Researcher: The target is a carboxymuconolactone decarboxylase-like domain-containing protein from Burkholderiaceae: MQAALSRTLDARTRERIALAVSEVNGCQYCISAHTYLGHYFLKLIPEEMTLNRAGRSLDPEAEAAVKFARSVSISRGRVETAELSNVRASGYSDAQIVEIIALCAEVFLTNLLANVFEIKPDFLKM

The starting design is an 88-residue minibinder: DDRASVRALLRFLTGVIIALQVLDEEEFEEVLEDYEPEARRLFRENPPDKALIRVARDIAEFIFETNGAGDSPAARRFLDLFDEELEQ

Folding the sequences together gives this model.
């Protein structure tokens, strides 16, 4: 396990999910921040991140997670049984599925904060 | 304007949480190091109300703990920064 962080989804897939959820919730600041982190730290190319915002991915396993996260966010958790079966069939454990759901909620917190307080989309000074 | 300092604090909080959501420990520490001077400048020059600083601190602590970062040196440094300001 990397240092003190206790989670099993890889960083790239977490970023893909964050882009999808932020797009659903219309948070431009969060989309800009995640686009920066995805490119600078995680080496995601622009084509991939454009797909991630639409709930897709060039990586088939990651795409299942991203589609599921998008559906969770749009439906507020009222996903169809087939959607849960699909993400499970793509190789995600129940623990990882709960991690995806938890990440959707955490991203929504930052989407809400940025939207309510009108935090402008500017890039980090890094 | 009071709204400017509120927005600045919440921009800092949301940026830190965003980094924690996706980065591993070493990259998360790098982001915090870049933000720390900006946060110290805000507290020195245009501090928001202490009640808001406390709420932001408590939200950060909750997020750190739910991500397994409660013992992270970077997370501790972040909380110490807020605790130092609250003790003024």
């Amino acid at each position: 396990m990397q240092a003190a962080l206790s989670r099993t989804l890889d960083a790239r897939t977490r970023e893909r999910i964050a882009l999808a959820v932020s797009e659903v919730n219309g948070c431009q600041y969060c989309i800009s921040a995640h686009t920066y982190l995805g490119h600078y730290f995680l080496k995601l190319i622009p084509e991939e991140m454009t797909l991630n915002r639409a709930g897709r991915s060039l990586d088939p396993e990651a795409e299942a997670a991203v589609k599921f996260a998008r559906s969770v966010s749009i439906s507020r958790g009222r996903v169809e049984t087939a959607e849960l079966s699909n993400v499970r069939a793509s190789g995600y454990s129940d623990a990882q599925i709960v991690e995806i759901i938890a990440l959707c909620a955490e991203v929504f917190l930052t989407n809400l904060l940025a939207n309510v307080f009108e935090i402008k989309p500017d890039f980090l000074k890094m | 304007d009071d709204r400017a300092s509120v927005r600045a604090l919440l921009r800092f909080l949301t940026g830190v949480i965003i980094a924690l959501q996706v980065l591993d420990e070493e990259e998360f520490e790098e982001v915090l190091e870049d933000y720390e001077p900006e946060a110290r400048r805000l507290f020195r020059e245009n501090p928001p109300d202490k009640a808001l600083i406390r709420v932001a601190r408590d939200i950060a602590e909750f997020i750190f703990e739910t991500n397994g970062a409660g013992d992270s040196p970077a997370a501790r440094r972040f909380l110490d920064l807020f605790d130092e300001e609250l003790e003024q």

Where do they meet?

Modeller: Binder helix 1 runs across the target from F117 past T110 to R7 and R14. Helix 2 rests against target F41, and helix 3 reaches target E106. Every structure and binding outcome here comes from computation rather than experiment.

Researcher: Characterise the effect of binder mutations R7Q and L20V together.

Modeller: Predicted binding improves. In helix 1, Q7 keeps arginine's hydrogen bond to the target F117 backbone. V20 keeps its backbone bond to target R7 but loses leucine's contact with target L5. Neither mutation can be credited alone. This variant becomes the template, the best design so far, on which mutations are made.

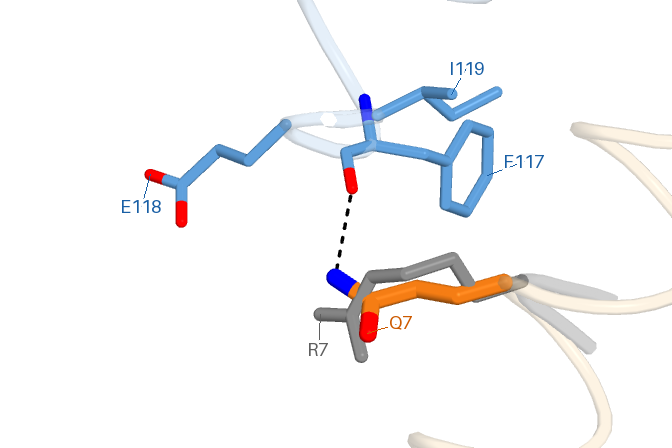
R7Q, with the old side chain gray, the new one orange, and target F117, E118 and I119 blue. Only one of the repeated predictions is pictured each time, with dashes for its possible hydrogen bonds; the text goes by what most predictions agree on, which may be fewer bonds.

Researcher: Would Q21R bind more weakly than the template, or more strongly?

Modeller: More weakly, by prediction. This helix 1 arginine adds a salt bridge to target E106, but backbone hydrogen bonds from binder 21 to target R14 and binder L23 to target R7 disappear. Its length may unsettle the helix end.

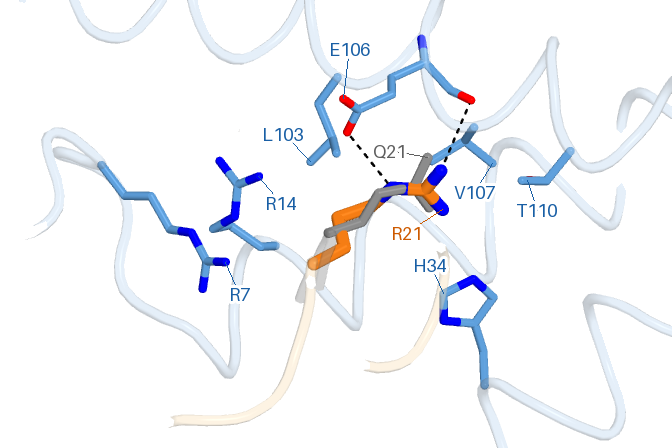
Q21R among target R7, R14, L103 and E106.

Researcher: Which way does affinity move with R11H and E30R?

Modeller: Downward, as modelled. In helix 1, H11 replaces a salt bridge to target D122 with a hydrogen bond. In helix 2, R30 loses glutamate's contact with target F41. Either change could be responsible.

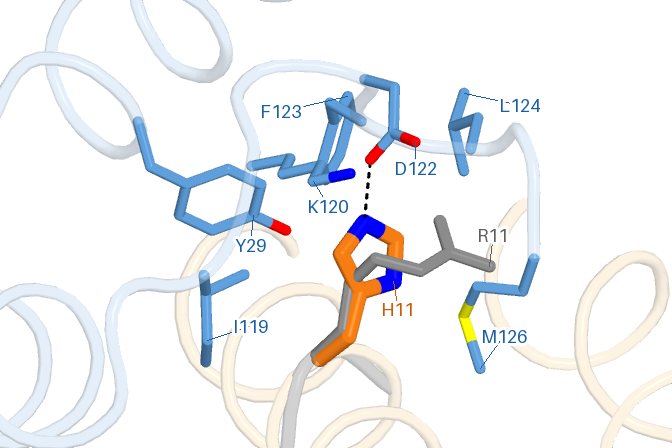
R11H beside target Y29, I119, D122 and M126.

Researcher: Does L23F reduce the binder's hold?

Modeller: Yes, the predicted hold is greatly reduced. In the loop after helix 1, phenylalanine still meets target L37, F41 and L42, but the backbone bond to target R7 goes, and binder I18 loses much of its packing. The ring probably displaces the helix.

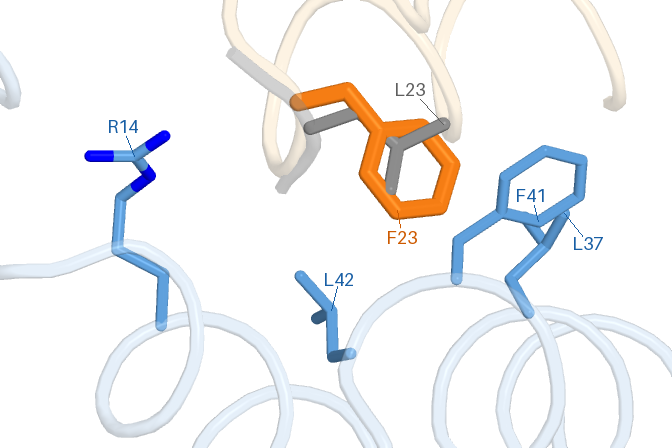
L23F against target L37, F41 and L42.

Researcher: Does R11Y enhance binding?

Modeller: No, it reduces computed binding. Tyrosine stays against target Y29 and I119 and bonds to the backbone of D122 and F123, but cannot form the D122 salt bridge. Histidine lost that too, suggesting positive charge matters here.

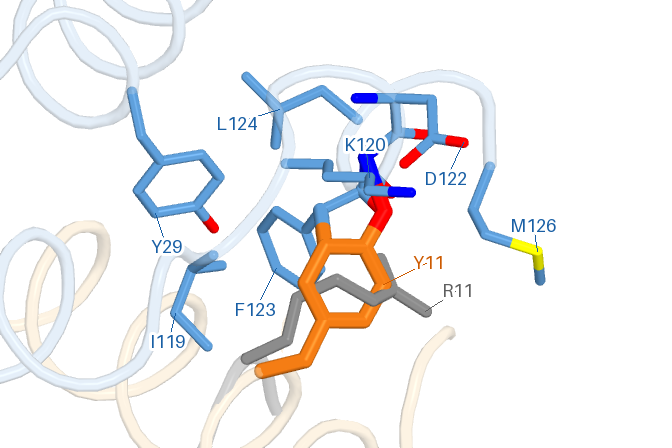
R11Y beside target Y29, I119, D122 and F123.

Researcher: Characterise the outcome of E38A.

Modeller: Predicted binding is essentially unchanged. Neither side chain makes lasting target contact from this helix 2 position. The template keeps E38.

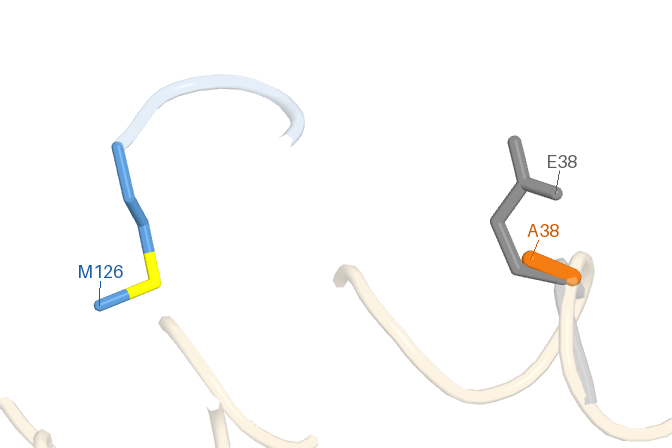
E38A with target M126.

Researcher: Would I63R bind more weakly or more strongly?

Modeller: Weaker binding is expected. Isoleucine in helix 3 lies against target E106, whereas arginine only grazes E106 and L109, and binder T66 loses its hydrogen bond to E106. Opposite charge alone apparently cannot replace a close fit.

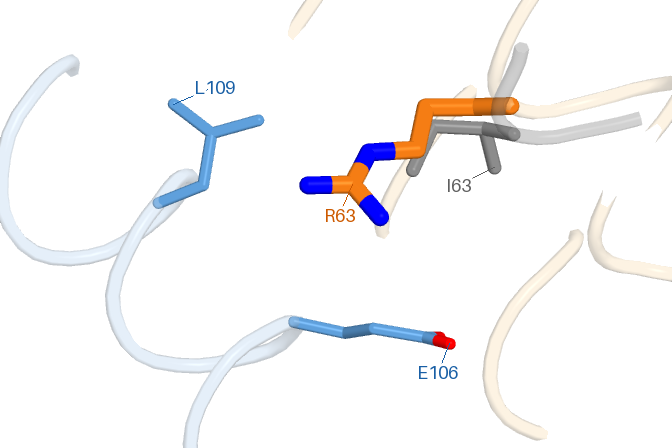
I63R near target E106 and L109.

Researcher: Where does affinity go with L10N?

Modeller: Predicted affinity falls. Asparagine in helix 1 still touches target F117, but a polar amide probably suits that ring less than leucine does. Binder R3 also loses its salt bridge to target E118.

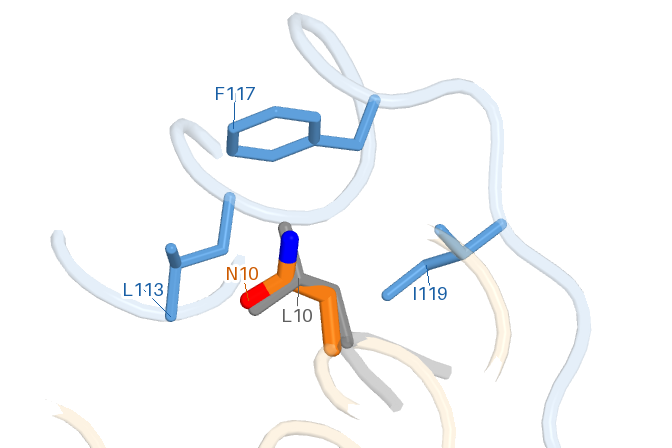
L10N beside target L113, F117 and I119.

Researcher: Does Q21S loosen the hold?

Modeller: No, the modelled hold becomes firmer. Serine gives up glutamine's packing against target E106 and V107, yet hydrogen-bonds to E106, while its backbone bonds to target R7 as well as R14. Binder T14 and I17 gain contacts, though some nearby packing is lost. A small residue may let the helix settle better. This becomes the template.

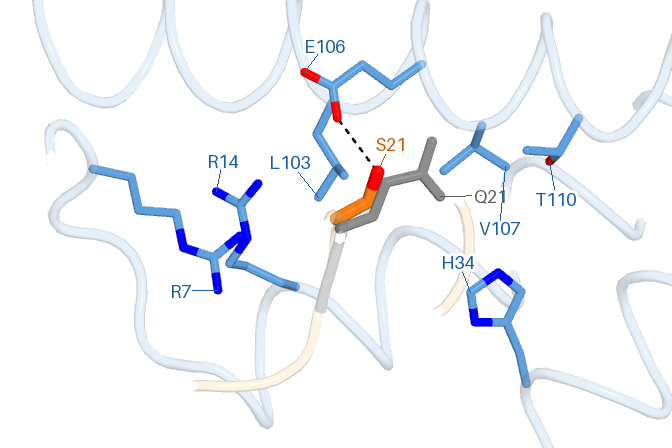
Q21S among target R7, R14, E106 and V107.

Researcher: Does V20L enhance binding?

Modeller: No, it sharply reduces predicted binding. The restored leucine only brushes target R7, losing valine's backbone bond, and binder V22, L23 and E30 each lose packing. Leucine made that bond in the starting design, so its cost may depend on neighbours such as S21.

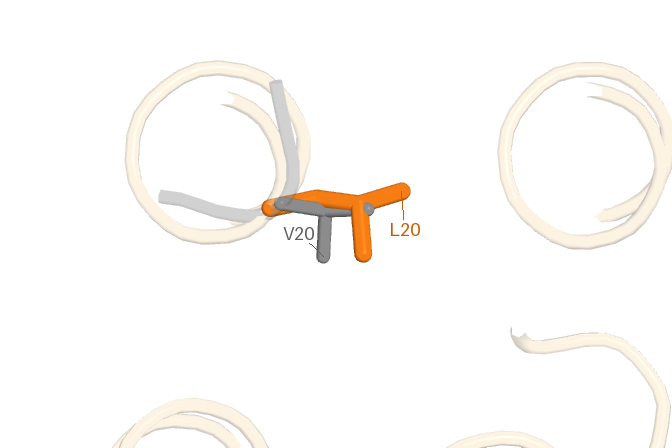
V20L, with no target residue close enough to draw.

Researcher: Characterise the effect of D71E.

Modeller: Computed binding is about the same. This loop aspartate only skims target Q2, and glutamate finds no stable partner. The template keeps D71.

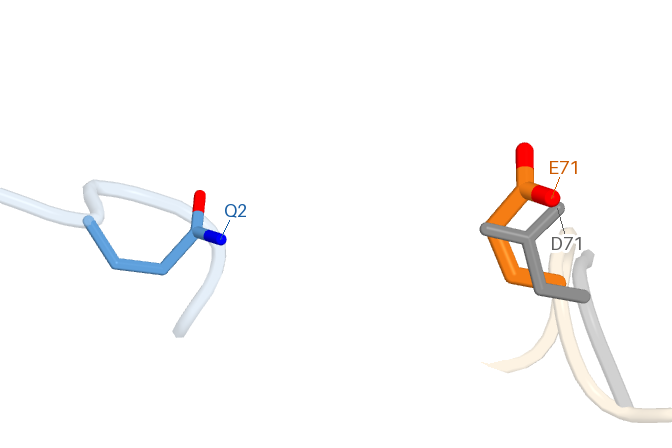
D71E near target Q2.

Researcher: Would V22M with L23M bind more weakly or more strongly?

Modeller: Far more weakly, by prediction. At the end of helix 1, M22 trades target E15 for A18 and L103. M23 loses target L42 and the backbone bond to target R7, while binder E30 and V31 leave target F41. The longer side chains may fit poorly, but their effects cannot be separated.

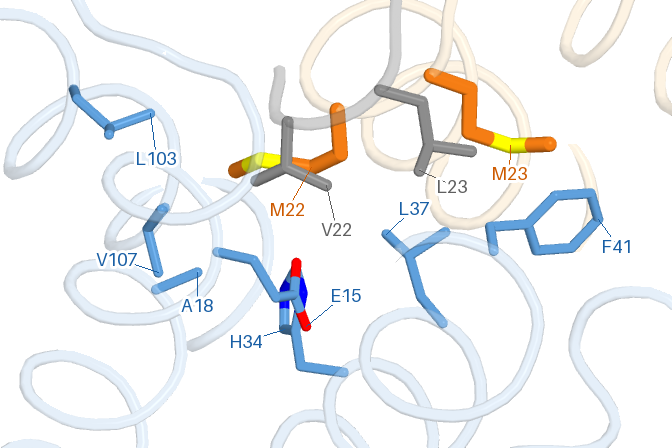
V22M and L23M among target A18, H34, L37, F41 and L103.

Researcher: Which way does affinity move with L23W?

Modeller: Steeply downward, as modelled. Tryptophan loses leucine's packing with target L37, F41 and L42 and hardly reaches target R7. Binder S21 also loses its bond to target R14. As with phenylalanine, bulk is the likely problem.

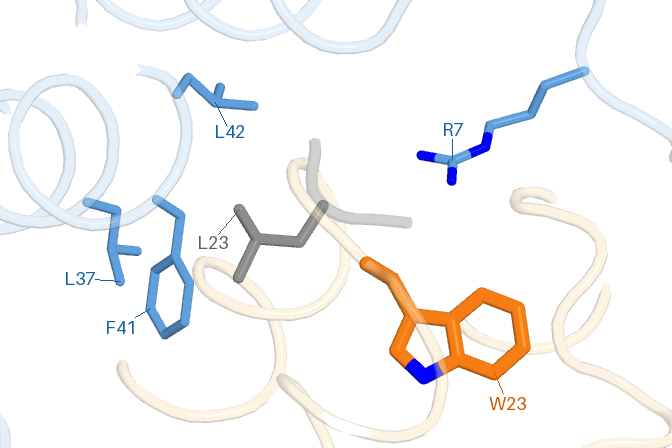
L23W with target R7, L37, F41 and L42.

Researcher: Does F12V reduce the hold?

Modeller: No, the predicted hold is firmer. Neither residue makes lasting target contact from this helix 1 position, so direct contacts do not explain it. Elsewhere, binder D24 gains a salt bridge to target R7, while binder E38 approaches the like-charged target D122. The benefit may come from repacking within the binder. V12 joins the template.

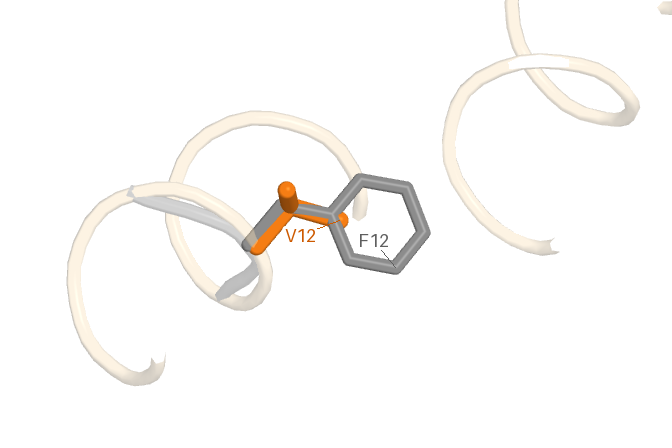
F12V, with no target residue near enough to show.

Researcher: Do R3E and E27L enhance binding?

Modeller: No, they reduce computed binding. In helix 1, E3 loses arginine's salt bridge to target E118. In helix 2, L27 keeps glutamate's contact with target F41, but binder L23 loses its own, and binder D24 loses its bridge to target R7. The charge reversal is a plausible cause, though it is not isolated.

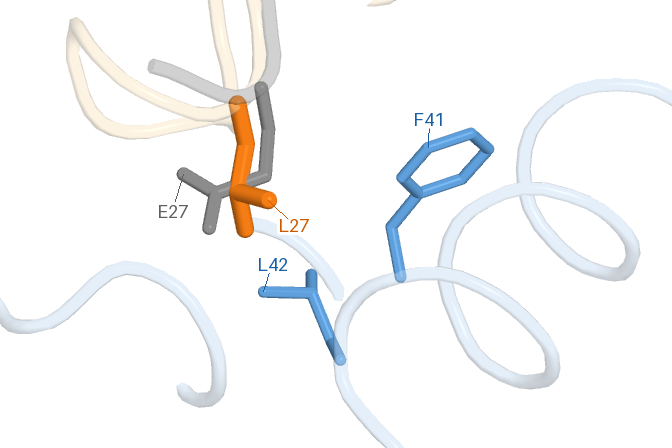
E27L beside target F41 and L42.

Researcher: Characterise the outcome of V22I.

Modeller: Predicted binding is roughly unchanged. Isoleucine keeps valine's contacts with target R14, E15 and H34 and adds L37, while binder I18 loses target A33. These may cancel out. The template keeps V22.

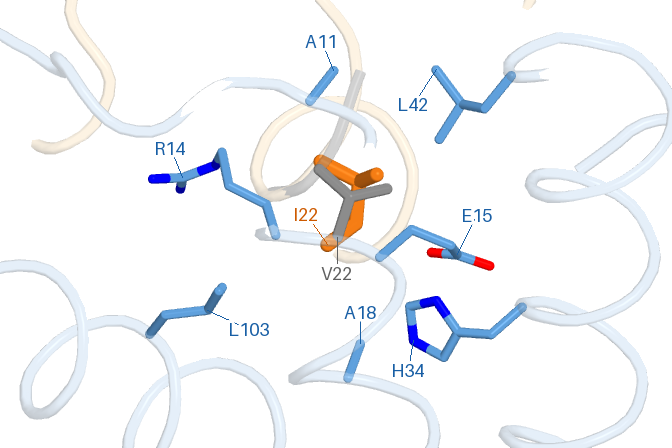
V22I among target R14, E15 and H34.

Researcher: Which design is best overall?

Modeller: The one carrying R7Q, F12V, L20V and Q21S: DDRASVQALLRVLTGVIIAVSVLDEEEFEEVLEDYEPEARRLFRENPPDKALIRVARDIAEFIFETNGAGDSPAARRFLDLFDEELEQ

Its predicted binding is far better than the starting design's, and its interface is modelled with confidence.

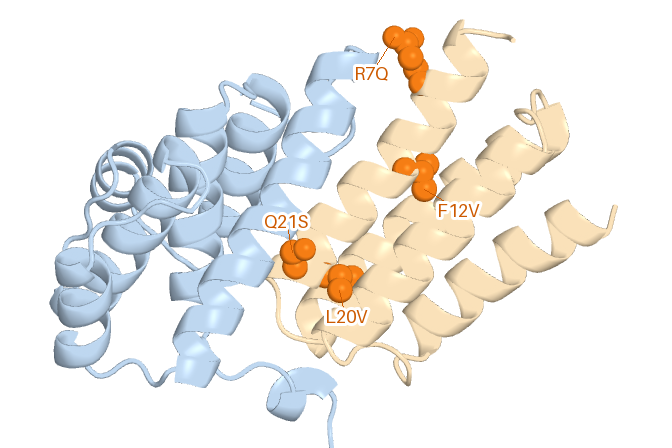
The final complex, with the target pale blue, the binder pale orange and the mutated side chains as orange spheres.

Researcher: What does this target want from a binder?

Modeller: The predictions favor a compact end to helix 1, with binder V20, S21 and the adjoining L23 offering backbone bonds to target R7, and S21 also engaging target R14 and E106. Valine or isoleucine suits position 22, and leucine at 23 fits the hydrophobic patch of target L37, F41 and L42.

Along helix 1, they favor nonpolar L10 against target F117, and positive R11, probably R3 too, facing target D122 and E118 respectively. Binder T14, I17 and I18 cover target T110, though none was varied. Helix 2 covers target F41, while binder I63 and N67 meet target E106. Away from direct contact, valine is preferred to phenylalanine at 12.

They disfavor aromatic residues at 23, arginine at 21 or 63, leucine at 20 alongside S21, paired methionines at 22 and 23, asparagine at 10, and losing the positive charge at 11.